Shaping a nanobody against a HEAT repeat protein

The surface this nanobody covers is a mostly helical face of a HEAT repeat domain-containing protein from Chlamydiota. It is rich in aspartate and glutamate, with nonpolar side chains and a few basic ones set among the acids. Every structure and outcome here is computed, by predicting the complex and assessing its interface, and none is measured.

Target sequence: MPNRVSLLIDILLDKTAREDERHDAAMDIGEFNDDRALNALVRLASDPNEDNIVLDVCGESIAEILVKRNELKKDILEKLDPIAKRTADAFIKEQRPDWQY

Starting nanobody: QVQLVETGGGSVQAGDSLTLSCAASERIPSFYDMGWYRQVPGKEREPVAALRWGGRRTNYADSVEGRFTISRDNAKNTMYLRMSSLKPEDTAVYYCAAARRSRLRGDITYWGQGTQVTVSS

Structure prediction before any mutation:
């Protein structure tokens, strides 16, 4: 059954979609604690050829999901393009300073 | 937490130009929306100009389009508002703002302290 996460993944993976639609999809999908969402975000955020704004927002959305799960996954963060990782690290430090990350 | 500081306000004559600056305390992520707002005492704060920090599009209020130009220098973490052909109606406190979108709780907005612009006849 199609749902909002599936639709957002379709927009994210469609490199011909409007940039602002892809940026918004990457922000929106971070609100879902969903494995498909996380996997799609990590795939995009690990691609050095991806658009810099997409990388940036995917980094934050990945971090948002990890914070919602109360689960610091350093192995995921280490795979990310530096642009995405910088933003993920900043989000985690702001939201969970107790993680001492 | 980003802190924003506006500078460049002052008193000028109608027809003059003035440039406002908004310096951010730290790197702004490219997906933030940044903008200028203004407020006349007793009235609601109104949008003037906006851009996506890493994007290419700009938006302007109808009342300033053609006269004002928003721009940025990403390396300096600074946003600008070049105001030309100023009118007495442009007199206001000008605020810069940075917004991070949050669909669950609404946008999170960081505001500067404001800078006064006064335009005399």
């Amino acid at each position: 059954m199609p749902n909002r996460v599936s639709l957002l993944i379709d927009i994210l993976l469609d490199k011909t979609a409007r940039e602002d639609e892809r940026h918004d999809a990457a922000m929106d999908i971070g609100e879902f604690n969903d494995d498909r969402a996380l996997n799609a975000l990590v795939r995009l955020a690990s691609d050095p050829n991806e658009d810099n704004i997409v990388l940036d927002v995917c980094g934050e959305s990945i971090a948002e999901i990890l914070v919602k799960r109360n689960e610091l996954k350093k192995d995921i963060l280490e795979k990310l393009d530096p642009i995405a990782k910088r933003t993920a690290d900043a989000f985690i430090k702001e939201q969970r300073p107790d993680w001492q990350y | 937490q980003v802190q924003l500081v506006e500078t460049g306000g002052g008193s000028v004559q109608a027809g003059d130009s003035l440039t406002l600056s908004c310096a951010a305390s730290e790197r702004i992520p490219s997906f933030y929306d940044m903008g200028w707002y203004r407020q006349v005492p007793g009235k609601e704060r109104e949008p003037v100009a906006a851009l996506r920090w890493g994007g290419r599009r700009t938006n302007y209020a109808d009342s300033v389009e053609g006269r004002f130009t928003i721009s940025r220098d990403n390396a300096k973490n600074t946003m600008y508002l070049r105001m030309s052909s100023l009118k007495p109606e442009d007199t206001a406190v000008y605020y810069c703002a940075a917004a991070r979108r949050s669909r669950l709780r609404g946008d999170i907005t960081y505001w500067g302290q404001g800078t006064q612009v006064t335009v005399s006849s």

Residues are numbered sequentially along each chain, without an antibody numbering scheme. All substitutions are in the nanobody, whose binding loops are CDR1, CDR2 and CDR3, and each candidate is made from and compared with the best design so far.

1. Problem: What happens when Arg52 in CDR2 changes to Ile? Solution: The substitution is predicted to be advantageous and is carried forward. Arg52 only grazes target His23, Asp24 and Met27, and Ile52 makes no lasting contact. The gains appear nearby: binder Trp53 packs against target Asp20, and binder Arg56 forms salt bridges with target Glu19 and Asp51. Isoleucine may therefore help indirectly, by letting its loop settle against the surface.

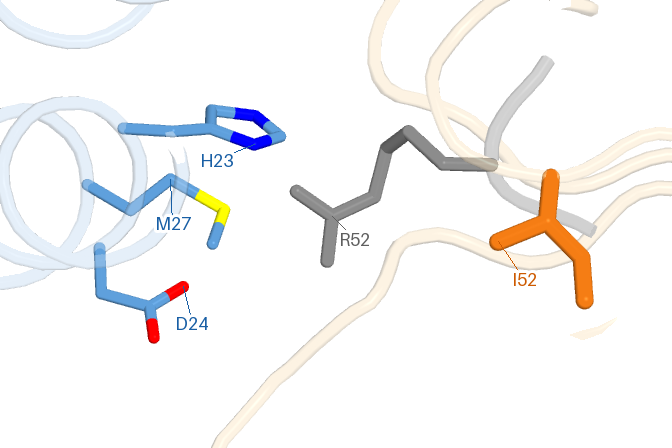
Arg52 to Ile, with the old side chain in gray, the new one in orange, and target His23, Asp24 and Met27 in blue. Only one of the repeated predictions is pictured each time, with dashes for its possible hydrogen bonds; the discussion ignores those that don't recur across predictions.

2. Problem: How does a candidate fare with Tyr32 to His in CDR1, Arg56 to Gly in CDR2, and Arg101 to Tyr and Tyr110 to Arg in CDR3? Solution: It ranks far worse and is dropped, with no reliable placement on the target. Glycine cannot reproduce the salt bridges of Arg56 to target Glu19 and Asp51, or its packing against Ile53. The other replaced residues have little or no contact, so position 56 is the natural suspect, though this candidate does not isolate it.

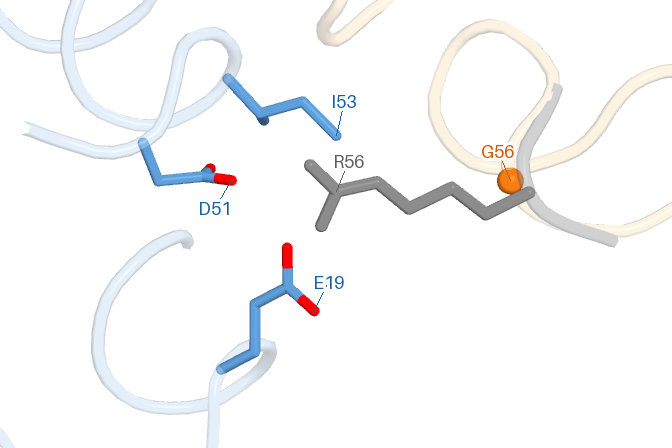
Arg56 to Gly, laid onto the earlier pose, with target Glu19, Asp51 and Ile53.

3. Problem: Arg105 to Lys, in CDR3, keeps the positive charge. Does it matter? Solution: Predicted binding is stronger, and the lysine stays. The arginine has no stable partner, whereas Lys105 hydrogen-bonds to the backbone of target Met27, lies against Met27 and Glu31, and forms a salt bridge with Glu64. Its compact charged tip may fit here more readily than arginine's broad guanidinium group.

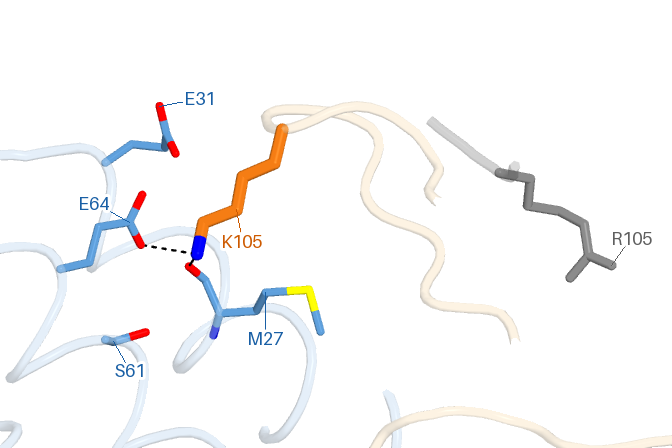
Arg105 to Lys, shown in the new pose with target Met27, Glu31, Ser61 and Glu64.

4. Problem: What follows from Phe31 to Leu in CDR1, together with Arg100 to Thr, Arg101 to Asp and Leu104 to Met in CDR3? Solution: The predicted loss is large, and none is kept. Beforehand, Phe31 rests on target Met27, Asp56, Val57 and Glu60, Arg100 on target Met27, and Leu104 on target Asp28, Glu31 and Phe32. The new complex is too uncertain to read, but losing an aromatic ring and making CDR3 less positive beside an acidic surface could both contribute.

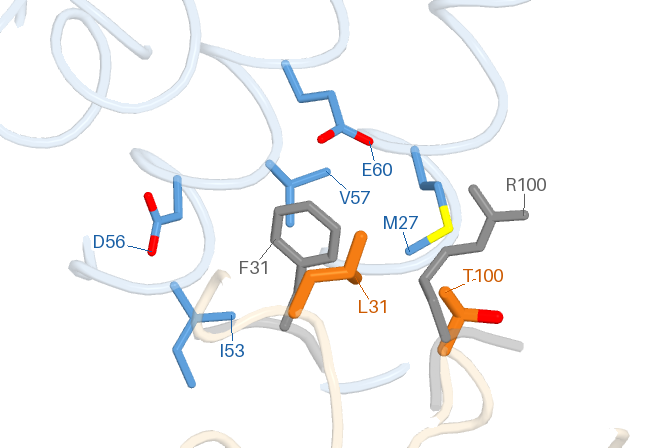
Phe31 to Leu and Arg100 to Thr, laid onto the earlier pose, with target Met27, Ile53, Asp56, Val57 and Glu60.

5. Problem: Where does Lys105 to His leave the design? Solution: It ranks lower, so lysine remains. Histidine, shorter and mostly uncharged, keeps none of the contacts with target Met27, Glu31 and Glu64. Binder Leu104 also loses its packing against target Asp28 and Phe32, and a new salt bridge from binder Arg103 to target Glu31 apparently does not compensate.

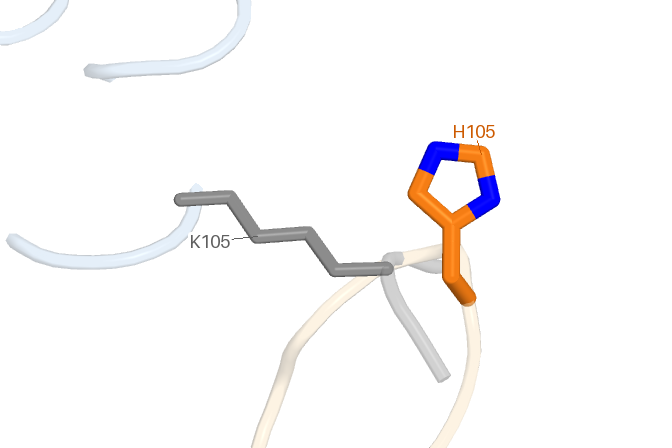
Lys105 to His, shown in the new pose, with no target residue near enough to draw.

6. Problem: What is the effect of Arg56 to Ser in CDR2? Solution: It is predicted to be severely damaging and is set aside. No dependable binding arrangement emerges. Serine is probably too short to replace either the salt bridges to target Glu19 and Asp51 or the packing of arginine's long side chain against target Ile53.

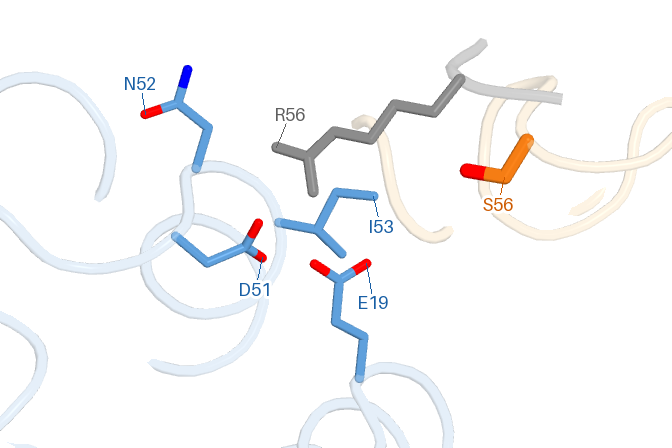
Arg56 to Ser, with target Glu19, Asp51, Asn52 and Ile53.

7. Problem: Suppose CDR3 takes Arg101 to Ala, Leu104 to Arg, Lys105 to Arg and Asp107 to Glu. What then? Solution: The candidate ranks far lower and is discarded. Arg104 merely brushes target Glu31, where leucine packs against Asp28, Glu31 and Phe32. Arg105 keeps the salt bridge to target Glu64 but lacks lysine's hydrogen bond and packing. Binder positions 101 and 107 make little or no contact either way. A looser CDR3 is a plausible cause, even though binder Pro29 gains contact with target Thr87.

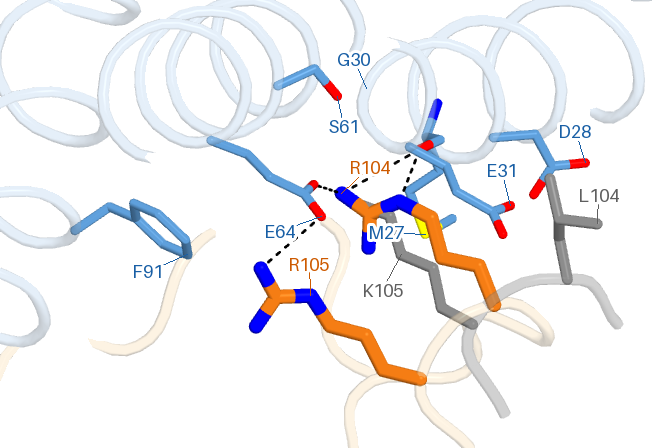
Lys105 to Arg and Leu104 to Arg, with target residues including Met27, Asp28, Glu31 and Glu64.

8. Problem: What about Arg57 to Thr in CDR2, with Ala99 to Glu, Leu104 to Arg and Ile108 to Val in CDR3? Solution: This is a predicted gain, and all four are carried forward. Of these positions, only 104 steadily touches the target. Its arginine gives up leucine's packing against target Asp28 and Phe32, keeps Glu31, and adds a hydrogen bond to the Met27 backbone and a salt bridge to Glu64, despite lying near the target's positive Lys68. Target Met27 now meets binder Ser102 in place of Phe31 and Arg100, while binder Ser30 and Phe31 gain contact with target Ile53 and Thr87 respectively. Arg104 cannot take sole credit, and its poor engagement in candidate 7 suggests that it depends on its neighbors.

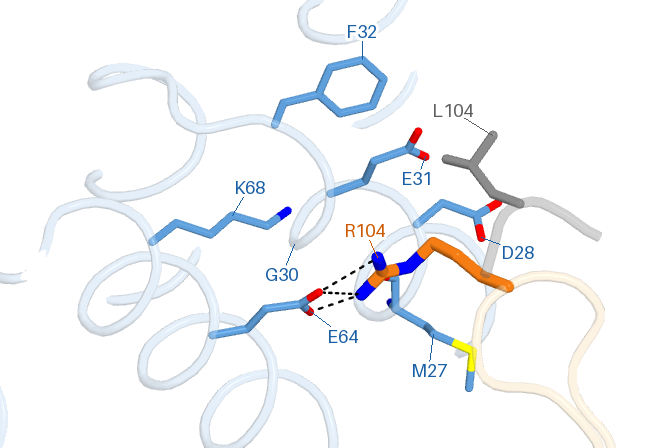
Leu104 to Arg, with target residues including Met27, Glu31, Phe32, Glu64 and Lys68.

9. Problem: Phe31 to Tyr adds a hydroxyl to CDR1. How does the design respond? Solution: Predicted binding is much weaker, and phenylalanine is retained. Its ring sits against target Asp56, Val57, Glu60 and Thr87, while the tyrosine version cannot be placed with confidence. The site may lack either room or a hydrogen-bond partner for the hydroxyl.

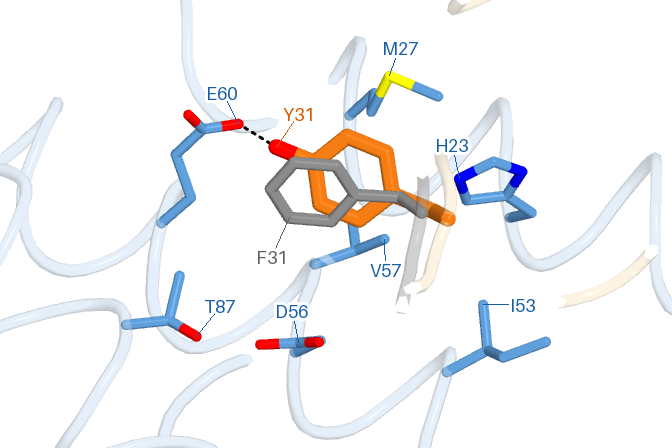
Phe31 to Tyr, with target residues including Asp56, Val57, Glu60 and Thr87.

10. Problem: What does Arg100 to Gln do in CDR3? Solution: It brings a large predicted loss and is not adopted. Arg100 forms a salt bridge with target Glu60, which the shorter, neutral glutamine cannot do. The resulting pose is uncertain, so the importance of that charge pair is an inference.

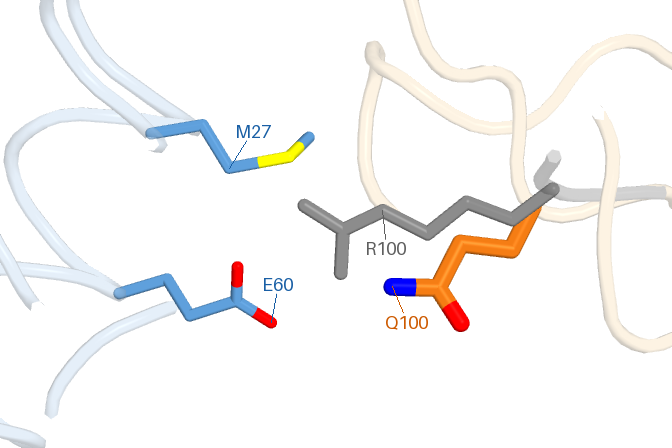
Arg100 to Gln, laid onto the earlier pose, with target Met27 and Glu60.

11. Problem: How do Pro29 to Leu and Phe31 to Tyr in CDR1 combine with Ser102 to Tyr and Arg104 to Leu in CDR3? Solution: The candidate ranks far worse and goes no further. It yields no trustworthy complex. Bulkier residues replace Pro29, which lies on target Asp56, and Ser102, which lies on target Met27, and leucine cannot keep the salt bridge to target Glu64. Since Phe31 to Tyr is predicted to be very damaging alone, the other substitutions cannot be judged.

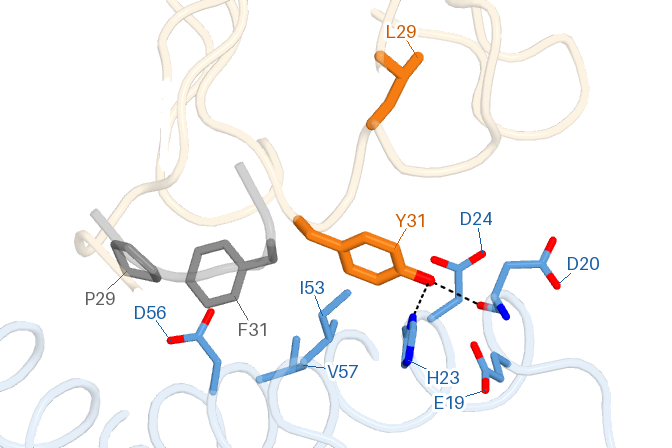
Phe31 to Tyr and Pro29 to Leu, with target residues including His23, Ile53, Asp56 and Val57.

12. Problem: What should we expect from Arg56 to Met? Solution: It is predicted to be tolerated, ranking about the same, and the best design so far keeps arginine. Methionine trades the salt bridges to target Glu19 and Asp51 for packing against Asn52 and Asp56, while still touching Ile53. The nanobody shifts: its Pro29 and Phe31 reach target Ala90 and its Ser30 hydrogen-bonds to target Thr87, but its Arg27 loses contacts with target Asp56, Arg86 and Thr87. Set beside serine, this suggests that a long, flexible side chain matters more here than charge.

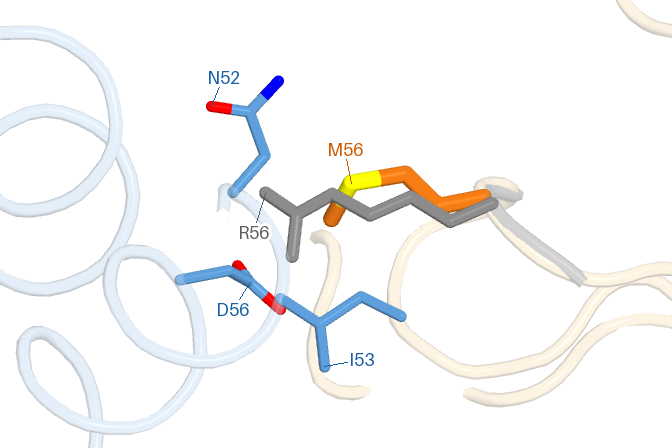
Arg56 to Met, shown in the new pose with target Asn52, Ile53 and Asp56.

13. Problem: Consider Pro29 to Ala, Arg56 to Tyr, Ser102 to Ala and Arg104 to Val, spread over all three loops. What results? Solution: Predicted binding is far weaker, and the set is rejected. Every replaced residue touches the target, at Asp56, the Glu19 and Asp51 patch, Met27 and Glu64 respectively. Valine lacks arginine's reach and charge, and tyrosine lacks its flexibility, but without a credible structure the blame cannot be divided.

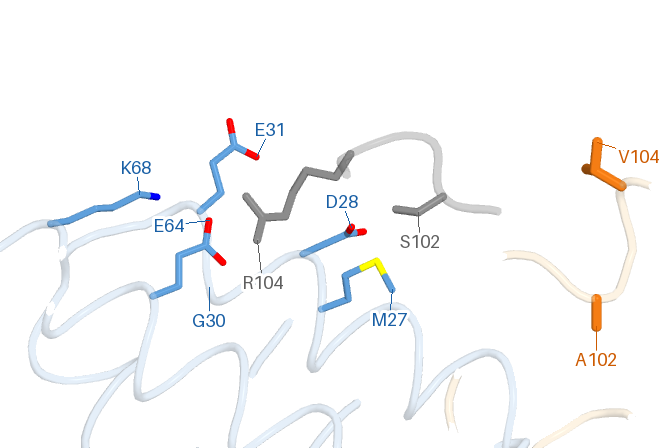
Arg104 to Val and Ser102 to Ala, laid onto the earlier pose, with target residues including Met27, Glu31 and Glu64.

14. Problem: What comes of Ser30 to Arg and Phe31 to Asn in CDR1, plus Arg100 to Ala and Lys105 to Asn in CDR3? Solution: Together they are predicted to be highly damaging, and none is retained. They remove the serine hydroxyl beside target Asp56, the ring against target Val57, and the charges that pair with target Glu60 and Glu64. The binding mode is left unresolved, and any of these losses might contribute.

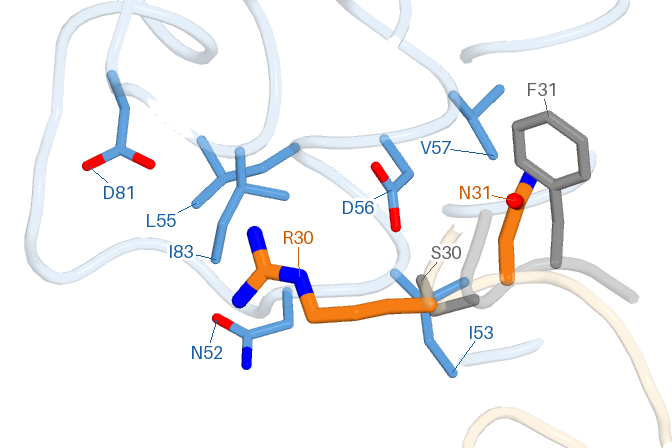
Ser30 to Arg and Phe31 to Asn, laid onto the earlier pose, with target residues including Ile53, Asp56, Val57 and Ile83.

15. Problem: How does Ser30 to Asp in CDR1 compare with the best design so far? Solution: It ranks worse, so serine stays. Aspartate preserves the packing against target Ile53 and the backbone hydrogen bond to target Asp56, but loses serine's other hydrogen bond to that residue and puts a negative charge beside it. Repulsion is a likely cost. Elsewhere, binder Trp53 gains a hydrogen bond to target Glu19, and binder Lys105 stops packing against target Glu60.

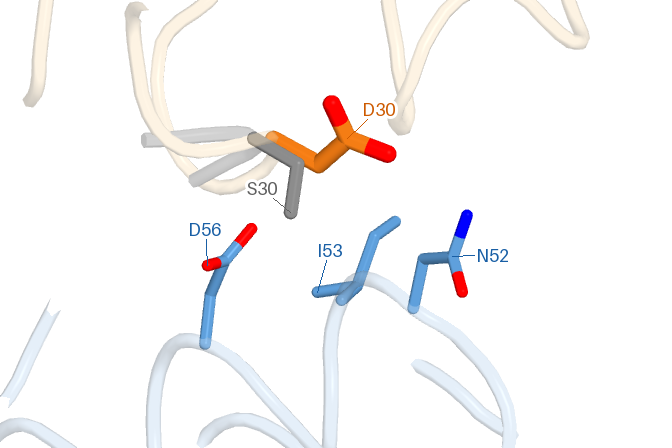
Ser30 to Asp, with target Asn52, Ile53 and Asp56.

16. Problem: Phe31 to Arg adds a positive charge to CDR1. What is the outcome? Solution: The predicted loss is large, and phenylalanine remains. Although target Asp56 and Glu60 border the ring's site, the arginine candidate finds no convincing pose. Together with the tyrosine result, this suggests a need for a snug nonpolar ring against target Val57 and its neighbors.

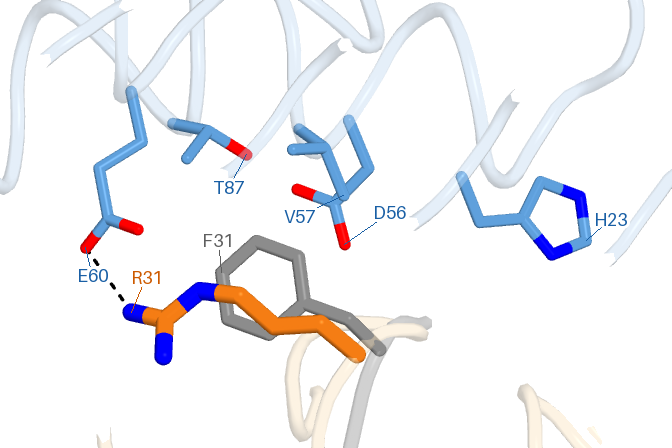
Phe31 to Arg, with target His23, Asp56, Val57, Glu60 and Thr87.

17. Problem: What does Trp53 to Ser mean for CDR2? Solution: The candidate ranks far lower, and tryptophan is kept. Its broad indole ring lies across target Glu19, Asp20 and His23, an area serine is too small to cover. That lost packing may be why the modelled complex becomes unreliable.

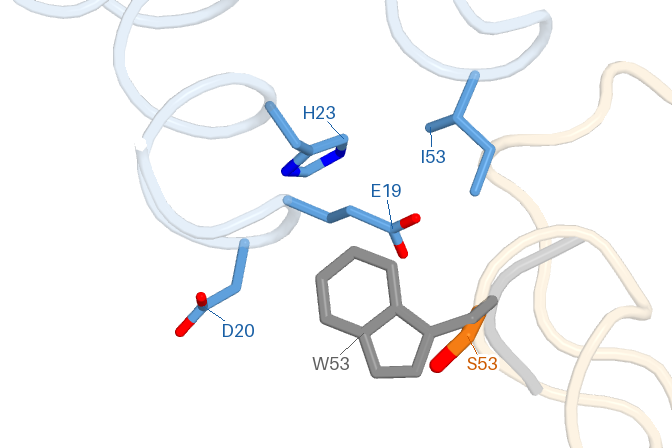
Trp53 to Ser, laid onto the earlier pose, with target Glu19, Asp20, His23 and Ile53.

18. Problem: What if the three loops receive Ser30 to Gln, Phe31 to Arg, Arg56 to Ser and Ser102 to Arg? Solution: Predicted binding is much weaker, and the candidate is dropped. It has no well-defined position on the target. The substitutions at 31 and 56 each cause a large predicted loss alone, so we learn little about glutamine beside target Asp56 or arginine beside target Met27.

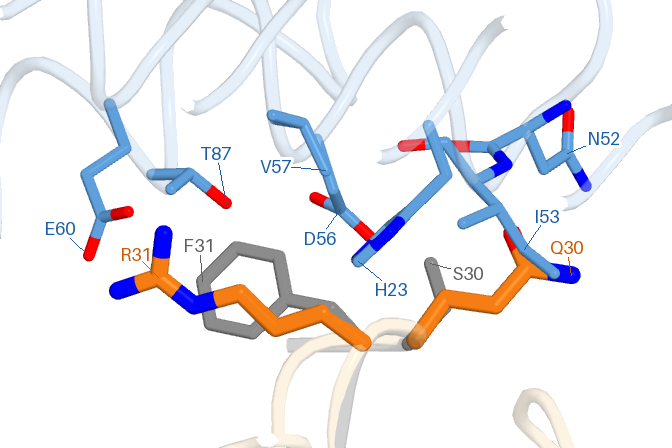
Phe31 to Arg and Ser30 to Gln, laid onto the earlier pose, with target residues including Ile53, Asp56, Val57 and Glu60.

The best design overall is candidate 8, which ranks far better than the start and has a confidently predicted interface. It carries Arg52 to Ile, Arg57 to Thr, Ala99 to Glu, Leu104 to Arg, Arg105 to Lys and Ile108 to Val.

Final nanobody: QVQLVETGGGSVQAGDSLTLSCAASERIPSFYDMGWYRQVPGKEREPVAALIWGGRTTNYADSVEGRFTISRDNAKNTMYLRMSSLKPEDTAVYYCAAERRSRRKGDVTYWGQGTQVTVSS

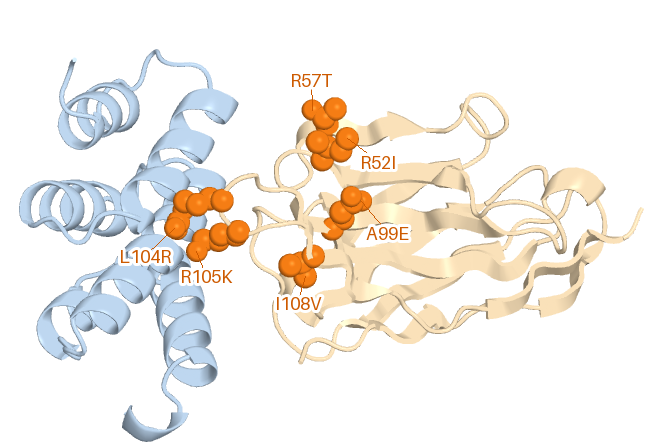
The whole final complex, with the target in pale blue, the binder in pale orange and side chains that differ from the start as orange spheres.

What, then, does this target want? The predictions favor well-fitted aromatic packing supported by precisely placed positive charges. In CDR1, that means phenylalanine at 31 against target Asp56, Val57, Glu60 and Thr87, and a small, neutral hydrogen-bond donor at 30 beside target Asp56. Binder Arg27 and Pro29 also meet that aspartate, though neither is tested alone. In CDR2, they favor isoleucine over arginine at 52, tryptophan at 53, and a long, flexible side chain at 56, where arginine and methionine rank alike.

In CDR3, the favored design pairs Arg100 with target Glu60, Arg103 with target Asp28, and Arg104 and Lys105 with target Glu64, while Ser102 rests on target Met27. Single substitutions support arginine at 100 and lysine at 105, whereas the case for the others rests on contacts and combined substitutions.

The predictions argue against a hydroxyl or positive charge at binder position 31, an acid at 30, a residue as small as serine at 53 or 56, and loss of charge at 100 or 105. Even on this acidic surface, arginine is no general remedy: a positive charge appears to help where the side chain carrying it also fits.